The target is a carboxypeptidase regulatory-like domain-containing protein from Blastopirellula.

Target sequence: MGSEPARQAEPQKAPPMKACPLFALLVAALSLGCGGSHGPQLFPVQGKVTYEGKPLSRGTIIFNPVNEALPASRGEIQPDGTYVLSLAQAGDGAVPGEHRVIVNSSTQVKQGMEINDPDYELPRPLVPTKYSSLSTTPLSQTVKEEPNTIDIEL

Starting nanobody, numbered sequentially along the chain: QVQLQESGGGLVQAGGSLRLSCTASGRTSRNYSMGWFRQAPGKEREFVATVDGFGYWTDYADSVKGRFTISRDNAKNTVYLQMNSLKPEDTAVYYCAAGLFFSSSYYGNVDYWGQGTQVTVSS

All structures and binding effects described here were computed, and none should be taken as an experimental finding.

## Step 1: position 101

The binder's phenylalanine 101, in CDR3, was changed to histidine. The phenyl ring had rested against the target's Thr60, Ile62 and Arg74. For predicted binding, the edit was beneficial, and the variant became the template. Histidine kept those contacts and added a hydrogen bond to Arg74 as the binder repositioned. A flat ring with polar atoms probably suited this partly greasy, partly charged surface.

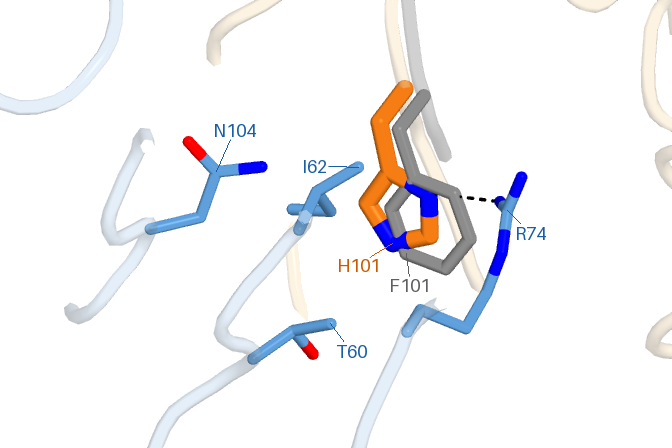
Phenylalanine 101 to histidine beside Thr60, Ile62 and Arg74, with the old side chain gray, the new one orange and target residues blue. These views use one predicted model apiece and draw its polar contacts as dashes; only those that persist from model to model count as bonds in the text.

## Step 2: position 106

Tyrosine 106 of CDR3, which lay along the target's Asn104, Ser105 and Ser106, became proline. Predicted affinity rose, and this edit was carried forward too. Proline met the target's Gln108 instead, and the binder settled differently, bringing its Tyr107 against Arg58. The gain may have come from a reshaped loop more than from proline's own contact.

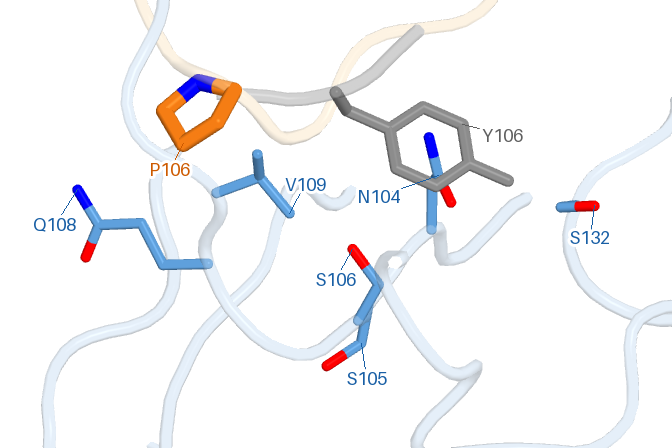
Tyrosine 106 to proline, with target residues Asn104, Ser105, Ser106 and Gln108.

## Step 3: positions 100 and 101

This step combined leucine 100 to alanine with histidine 101 to glutamate. The leucine had touched the target's Ile102 and Leu134, and the histidine Ile62 and Arg74. Modelled recognition was far poorer, and the template stood. The binder docked differently, with alanine reaching only Leu134 and glutamate forming a salt bridge to Arg74. That charge pair did not ensure a good fit, though neither edit could be blamed individually.

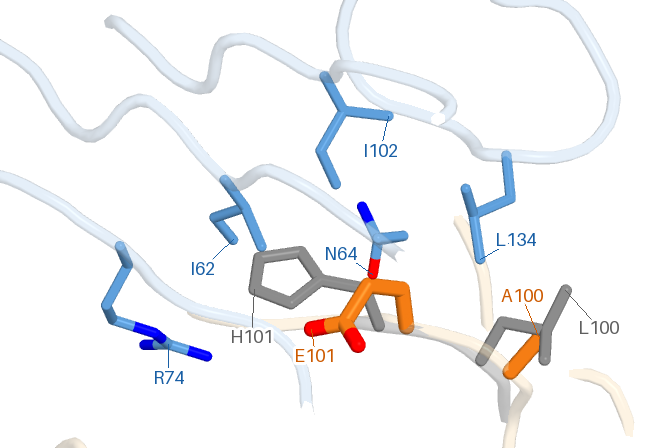
Leucine 100 to alanine and histidine 101 to glutamate near target Ile62, Arg74, Ile102 and Leu134, with the old binder laid onto the new pose.

## Step 4: position 56

In CDR2, tyrosine 56 was changed to histidine. The tyrosine had nestled among the target's Gly39, Pro40, Pro71, Leu87 and Ala88. The variant showed greatly reduced predicted binding and was dropped. It could not be placed reliably on the target, so its contacts were unknown. Histidine was presumably too small and polar for this hydrophobic patch.

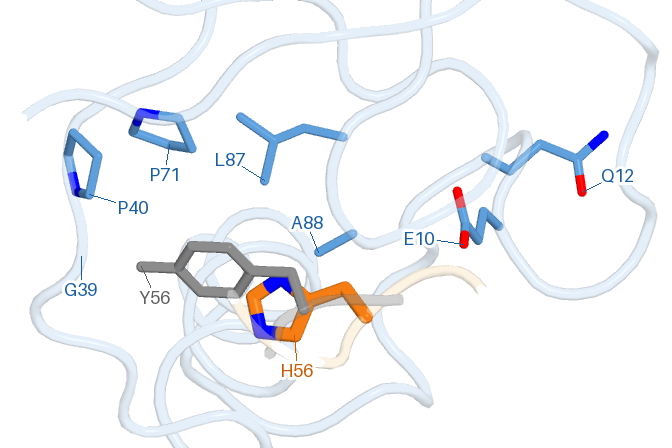
Tyrosine 56 to histidine, with target residues Pro40, Pro71, Leu87 and Ala88.

## Step 5: positions 31 and 107

Asparagine 31 to glutamine, in CDR1, came with tyrosine 107 to alanine, in CDR3. The asparagine had grazed the target's Glu68 and Leu70, while Tyr107 lay against Arg58 and Gly59 and made a backbone hydrogen bond to Asn104. With these edits in place, the binder was expected to bind worse, and neither was kept. Glutamine hydrogen-bonded to the backbone of Pro65 and Leu70, but alanine retained only Gly59. Losing the ring may have outweighed the new bonds, although the edits were not separated.

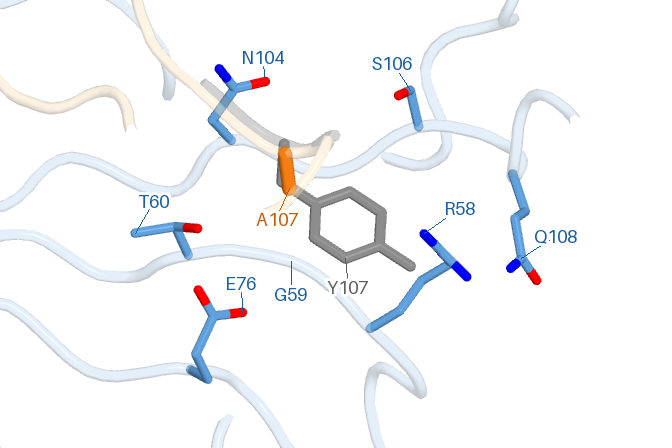
Tyrosine 107 to alanine, with target residues Arg58, Gly59 and Asn104.

## Step 6: position 31

Next came asparagine 31 to glycine, at the same light contact with the target's Glu68 and Leu70. Predicted binding was sharply diminished, and the edit was discarded. Glycine made no lasting contact, and the binder moved, drawing its Lys43 away from Glu114 and its Pro106 from Gln108. The faint original contact hardly explained such a loss; glycine may have loosened CDR1.

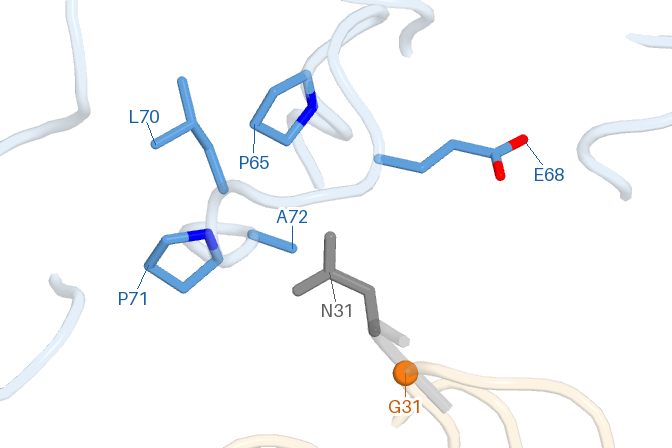
Asparagine 31 to glycine, with target residues Glu68 and Leu70.

## Step 7: position 100

The binder's leucine 100, in contact with the target's Ile102 and Leu134, was changed to methionine. For predicted binding this was essentially inconsequential, and the template stayed. Methionine held Ile102 but let go of Leu134, while the neighboring His101 picked up the target's Thr60. One hydrophobic side chain apparently served about as well as the other.

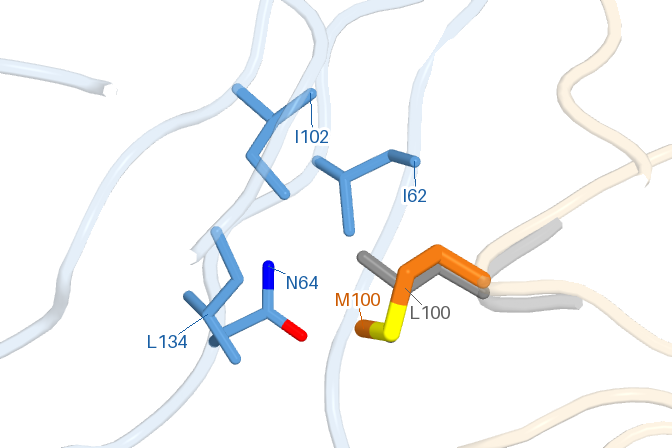
Leucine 100 to methionine, with target residues Ile102 and Leu134.

## Step 8: position 100

The same leucine 100, against the target's Ile102 and Leu134, was now changed to proline. Computed affinity held roughly steady, and leucine remained. Proline likewise touched only Ile102. That so different a shape was tolerated suggested that leucine's particular fit contributed little.

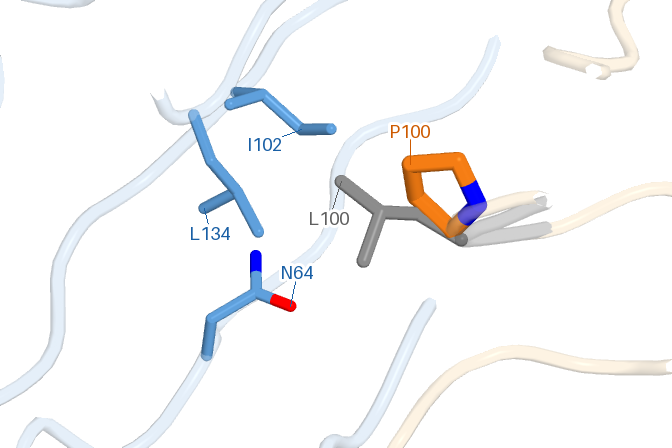
Leucine 100 to proline, with target residues Asn64, Ile102 and Leu134.

## Step 9: position 29

Serine 29 of CDR1, which had no persistent contact with the target, was changed to arginine. Predicted recognition was better, and this variant became the template. Arginine formed a salt bridge with the target's Glu68 and lay against Leu134, while the binder's Asn31 gained a hydrogen bond to Asn64. The long, positive side chain probably helped by reaching an acidic loop residue that serine could not hold.

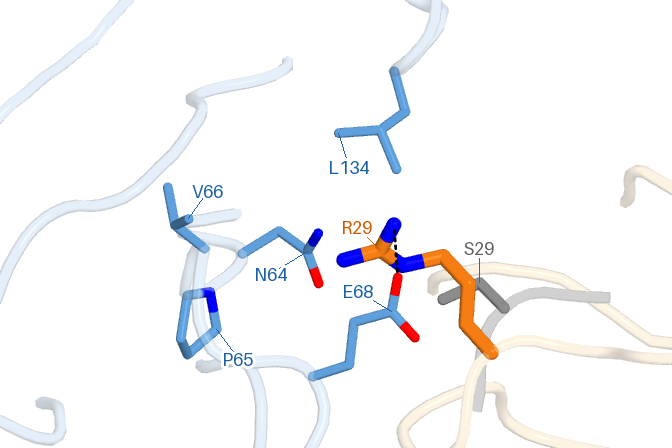
Serine 29 to arginine, with target residues Asn64, Glu68 and Leu134.

## Step 10: position 106

The binder's proline 106, resting on the target's Gln108, was changed back to tyrosine. The variant showed much reduced predicted binding, so proline stayed. Tyrosine touched only Asn104, without recovering the target's Ser105 and Ser106. The binder's Tyr107 swapped Arg58 for Gln111, and its Asn31 lost a hydrogen bond to the Leu70 backbone. In this setting, the ring seemed to disturb the loop without finding a good seat.

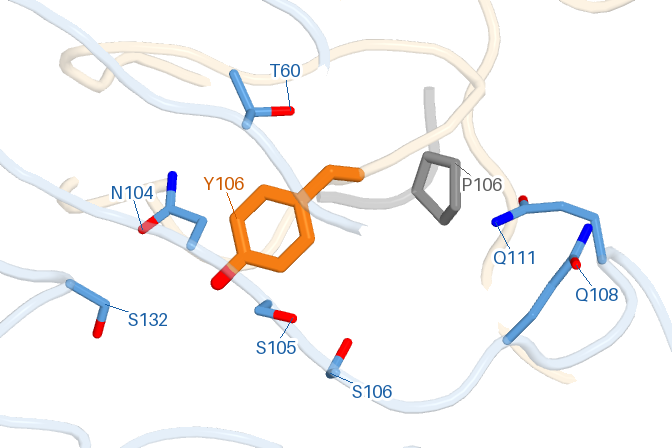
Proline 106 to tyrosine, with target residues Asn104, Gln108 and Gln111.

## Step 11: positions 100 and 106

Leucine 100 to aspartate was paired with proline 106 to tyrosine. In the template, the leucine touched the target's Ile62, Asn64, Ile102 and Leu134, and the proline touched Gln108. With both in place, the binder was predicted to bind better, and both were carried forward.

Aspartate hydrogen-bonded to the target's Ser133 and the backbone of Leu134. In an adjusted pose, tyrosine spread across Asn104, Ser105 and Ser106 and hydrogen-bonded to Ser132. The binder's His101 gained a bond to Asn64, though its Arg29 left Glu68. Since tyrosine alone had done badly, aspartate made the difference, probably by anchoring CDR3 where the ring could fit. It was never tried with proline.

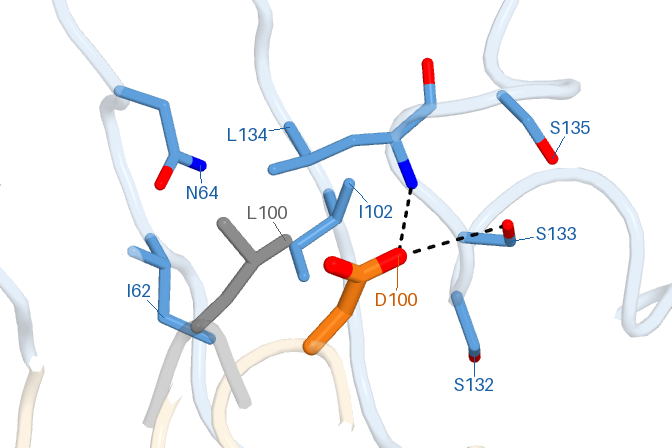
Leucine 100 to aspartate, with target residues Ile102, Ser133 and Leu134.

## Step 12: position 100

Aspartate 100, bonded to the target's Ser133 and Leu134 backbone, was changed to tyrosine. Modelled binding was greatly diminished, and aspartate was retained. Tyrosine leaned on Leu134 without making those bonds. Further along CDR3, Tyr106 lost its hydrogen bond to the target's Ser132, and Asn109 its bond to Asn104. This supported the idea that the small carboxylate organized the loop in a way that bulk could not.

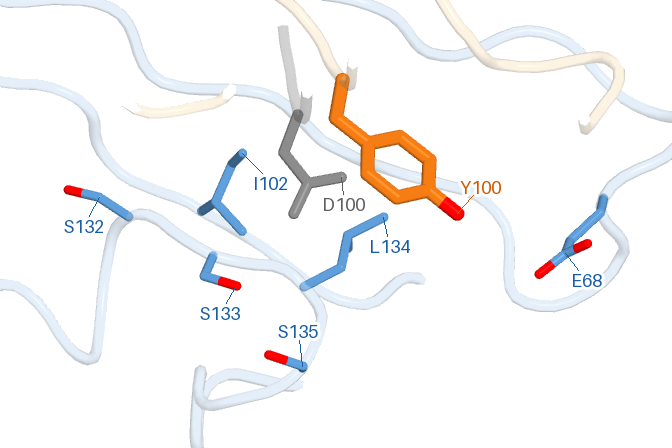
Aspartate 100 to tyrosine, with target residues Ser132, Ser133 and Leu134.

## Step 13: positions 54 and 104

Phenylalanine 54 to threonine, in CDR2, was combined with serine 104 to leucine, in CDR3. The phenylalanine had covered the target's Ala69, Leu70 and Pro71, whereas the serine only brushed Val109. For predicted binding the pair was very harmful, and it was set aside. No dependable arrangement of the complex emerged. Removing the ring from a hydrophobic loop was the likelier cause, but the leucine could not be ruled out.

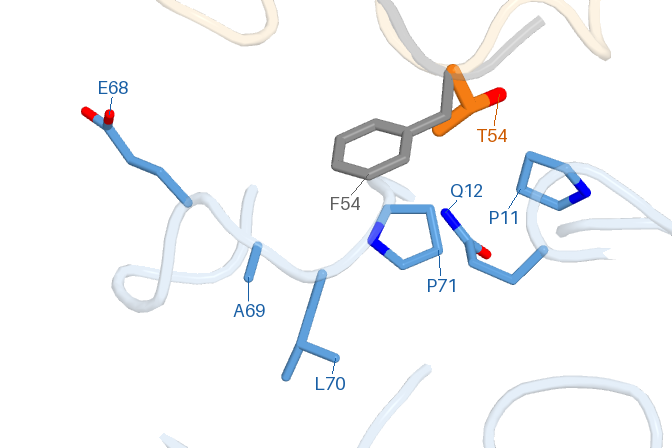
Phenylalanine 54 to threonine near target Ala69, Leu70 and Pro71, with the variant laid onto the earlier design's pose.

## Step 14: position 52

Aspartate 52 of CDR2, in marginal contact with the target's Arg74, became proline. Predicted affinity fell steeply, and the template was unchanged. Proline found no stable partner, and as the binder moved, its Phe54 lost Leu70 and its Tyr56 lost Pro71. Proline may have distorted the backbone that presented these rings.

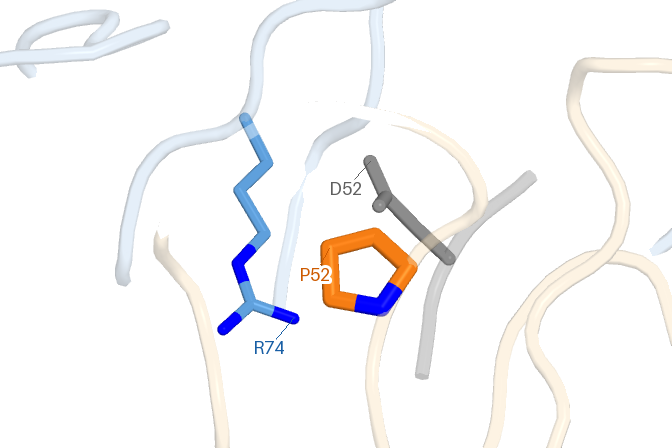
Aspartate 52 to proline, with the target's Arg74.

## Step 15: position 101

The binder's histidine 101 was changed to glutamine. It had sat against the target's Ile62 and Ile102, hydrogen-bonding to Asn64 and Arg74 and, through its backbone, to Asn104. Computed recognition was much poorer, so histidine stayed. Glutamine preserved all of this except the Asn64 bond, while the binder's Glu44 and Tyr107 lost packing with Met113 and Val109, respectively. The rigid ring probably bridged Asn64 and Arg74 better than a flexible amide could.

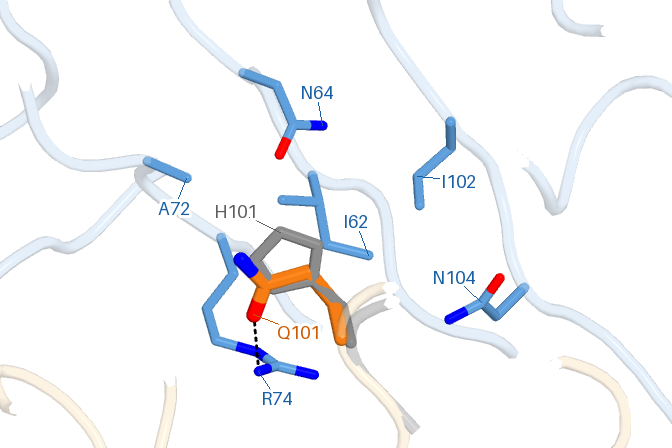
Histidine 101 to glutamine, with target residues Ile62, Asn64, Arg74 and Ile102.

## Step 16: position 30

Arginine 30 of CDR1 was changed to asparagine. It had begun the run salt-bridged to the target's Glu68, but by now only skimmed it. The variant showed essentially unchanged predicted binding and was not adopted. Asparagine made the same glancing contact, despite some movement of the binder, so the charge apparently mattered little in this template.

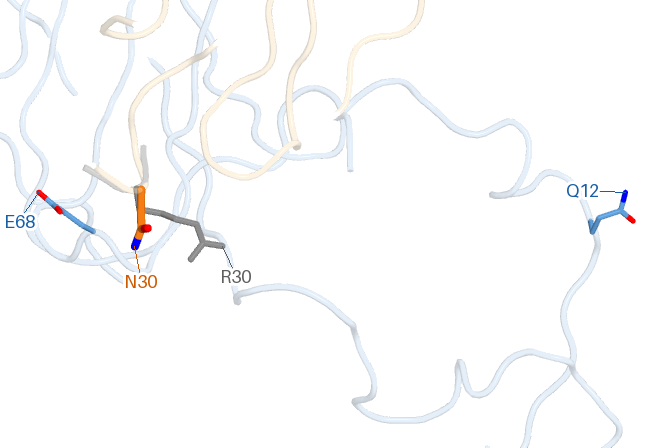
Arginine 30 to asparagine, with target residues Gln12 and Glu68.

## Step 17: position 52

Aspartate 52, at the fringe of the target's Arg74, was changed to tyrosine. With this edit, the binder was expected to bind worse, and aspartate was kept. Tyrosine reached Ile62 and Ala72 and hydrogen-bonded to Asn64, but the binder shifted and its His101 lost both Asn64 and Ile102. The newcomer seemed to compete with histidine, gaining contacts at the expense of more useful ones.

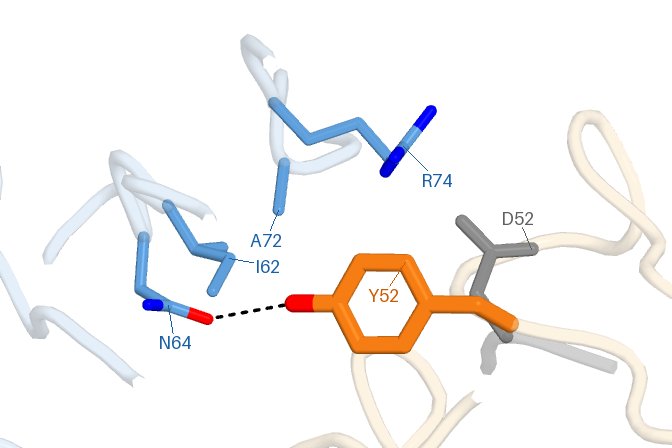
Aspartate 52 to tyrosine, with target residues Ile62, Asn64, Ala72 and Arg74.

## Step 18: position 106

The binder's tyrosine 106 was changed to histidine. It had covered the target's Asn104, Ser105 and Ser106 and hydrogen-bonded to Ser132. Predicted binding was diminished, and tyrosine stayed. Histidine kept Asn104 and bonded to the target's Ser106, but lost Ser105 and Ser132. It was probably too short to span the site as tyrosine did in this template.

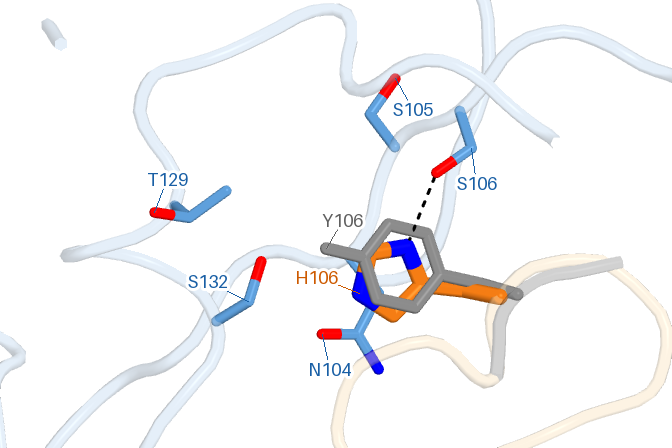
Tyrosine 106 to histidine, with target residues Asn104, Ser105, Ser106 and Ser132.

## What the predictions favored

The best design came from step 11, with a confidently modelled interface and far better predicted binding than the start. Its net edits were serine 29 to arginine, leucine 100 to aspartate and phenylalanine 101 to histidine, position 106 having returned to tyrosine.

Final sequence: QVQLQESGGGLVQAGGSLRLSCTASGRTRRNYSMGWFRQAPGKEREFVATVDGFGYWTDYADSVKGRFTISRDNAKNTVYLQMNSLKPEDTAVYYCAAGDHFSSSYYGNVDYWGQGTQVTVSS

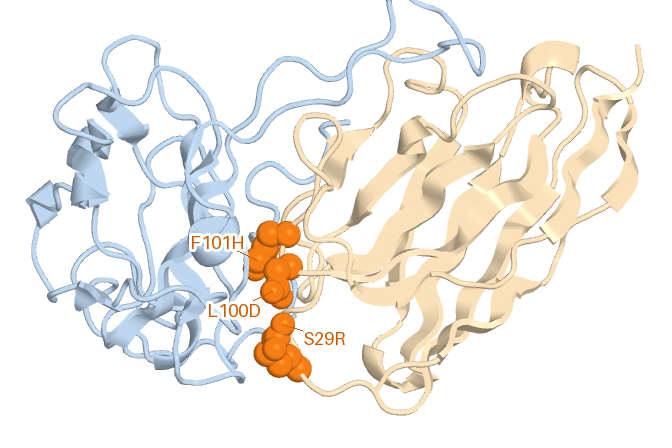
The final complex, with the target pale blue, the binder pale orange and side chains that differ from the start as orange spheres.

In CDR3, the predictions favored precise polar contacts: histidine at 101 to link the target's strand residues Asn64 and Arg74, and aspartate at 100 to hold Ser133 and the Leu134 backbone. Tyrosine at 106, reaching Ser132, worked alongside that aspartate, whereas proline was preferred while 100 was leucine.

In CDR2, they favored large aromatics on the hydrophobic loops around the target's Pro71, clearly for Tyr56 and tentatively for Phe54. In CDR1, arginine was preferred to serine at 29, ending up against Leu134, while position 30 tolerated asparagine. The framework's Gly42, Lys43, Glu44 and Glu46 also held the target's loop from Gly112 to Ile115, though they were never varied.

The predictions argued against shrinking the rings at 56 or 106 to histidine, putting glutamine at 101, or swapping Asp100 for a bulky ring. They also disfavored glycine at 31 and proline or tyrosine at 52, where residues that scarcely met the target seemed to support the ones that did.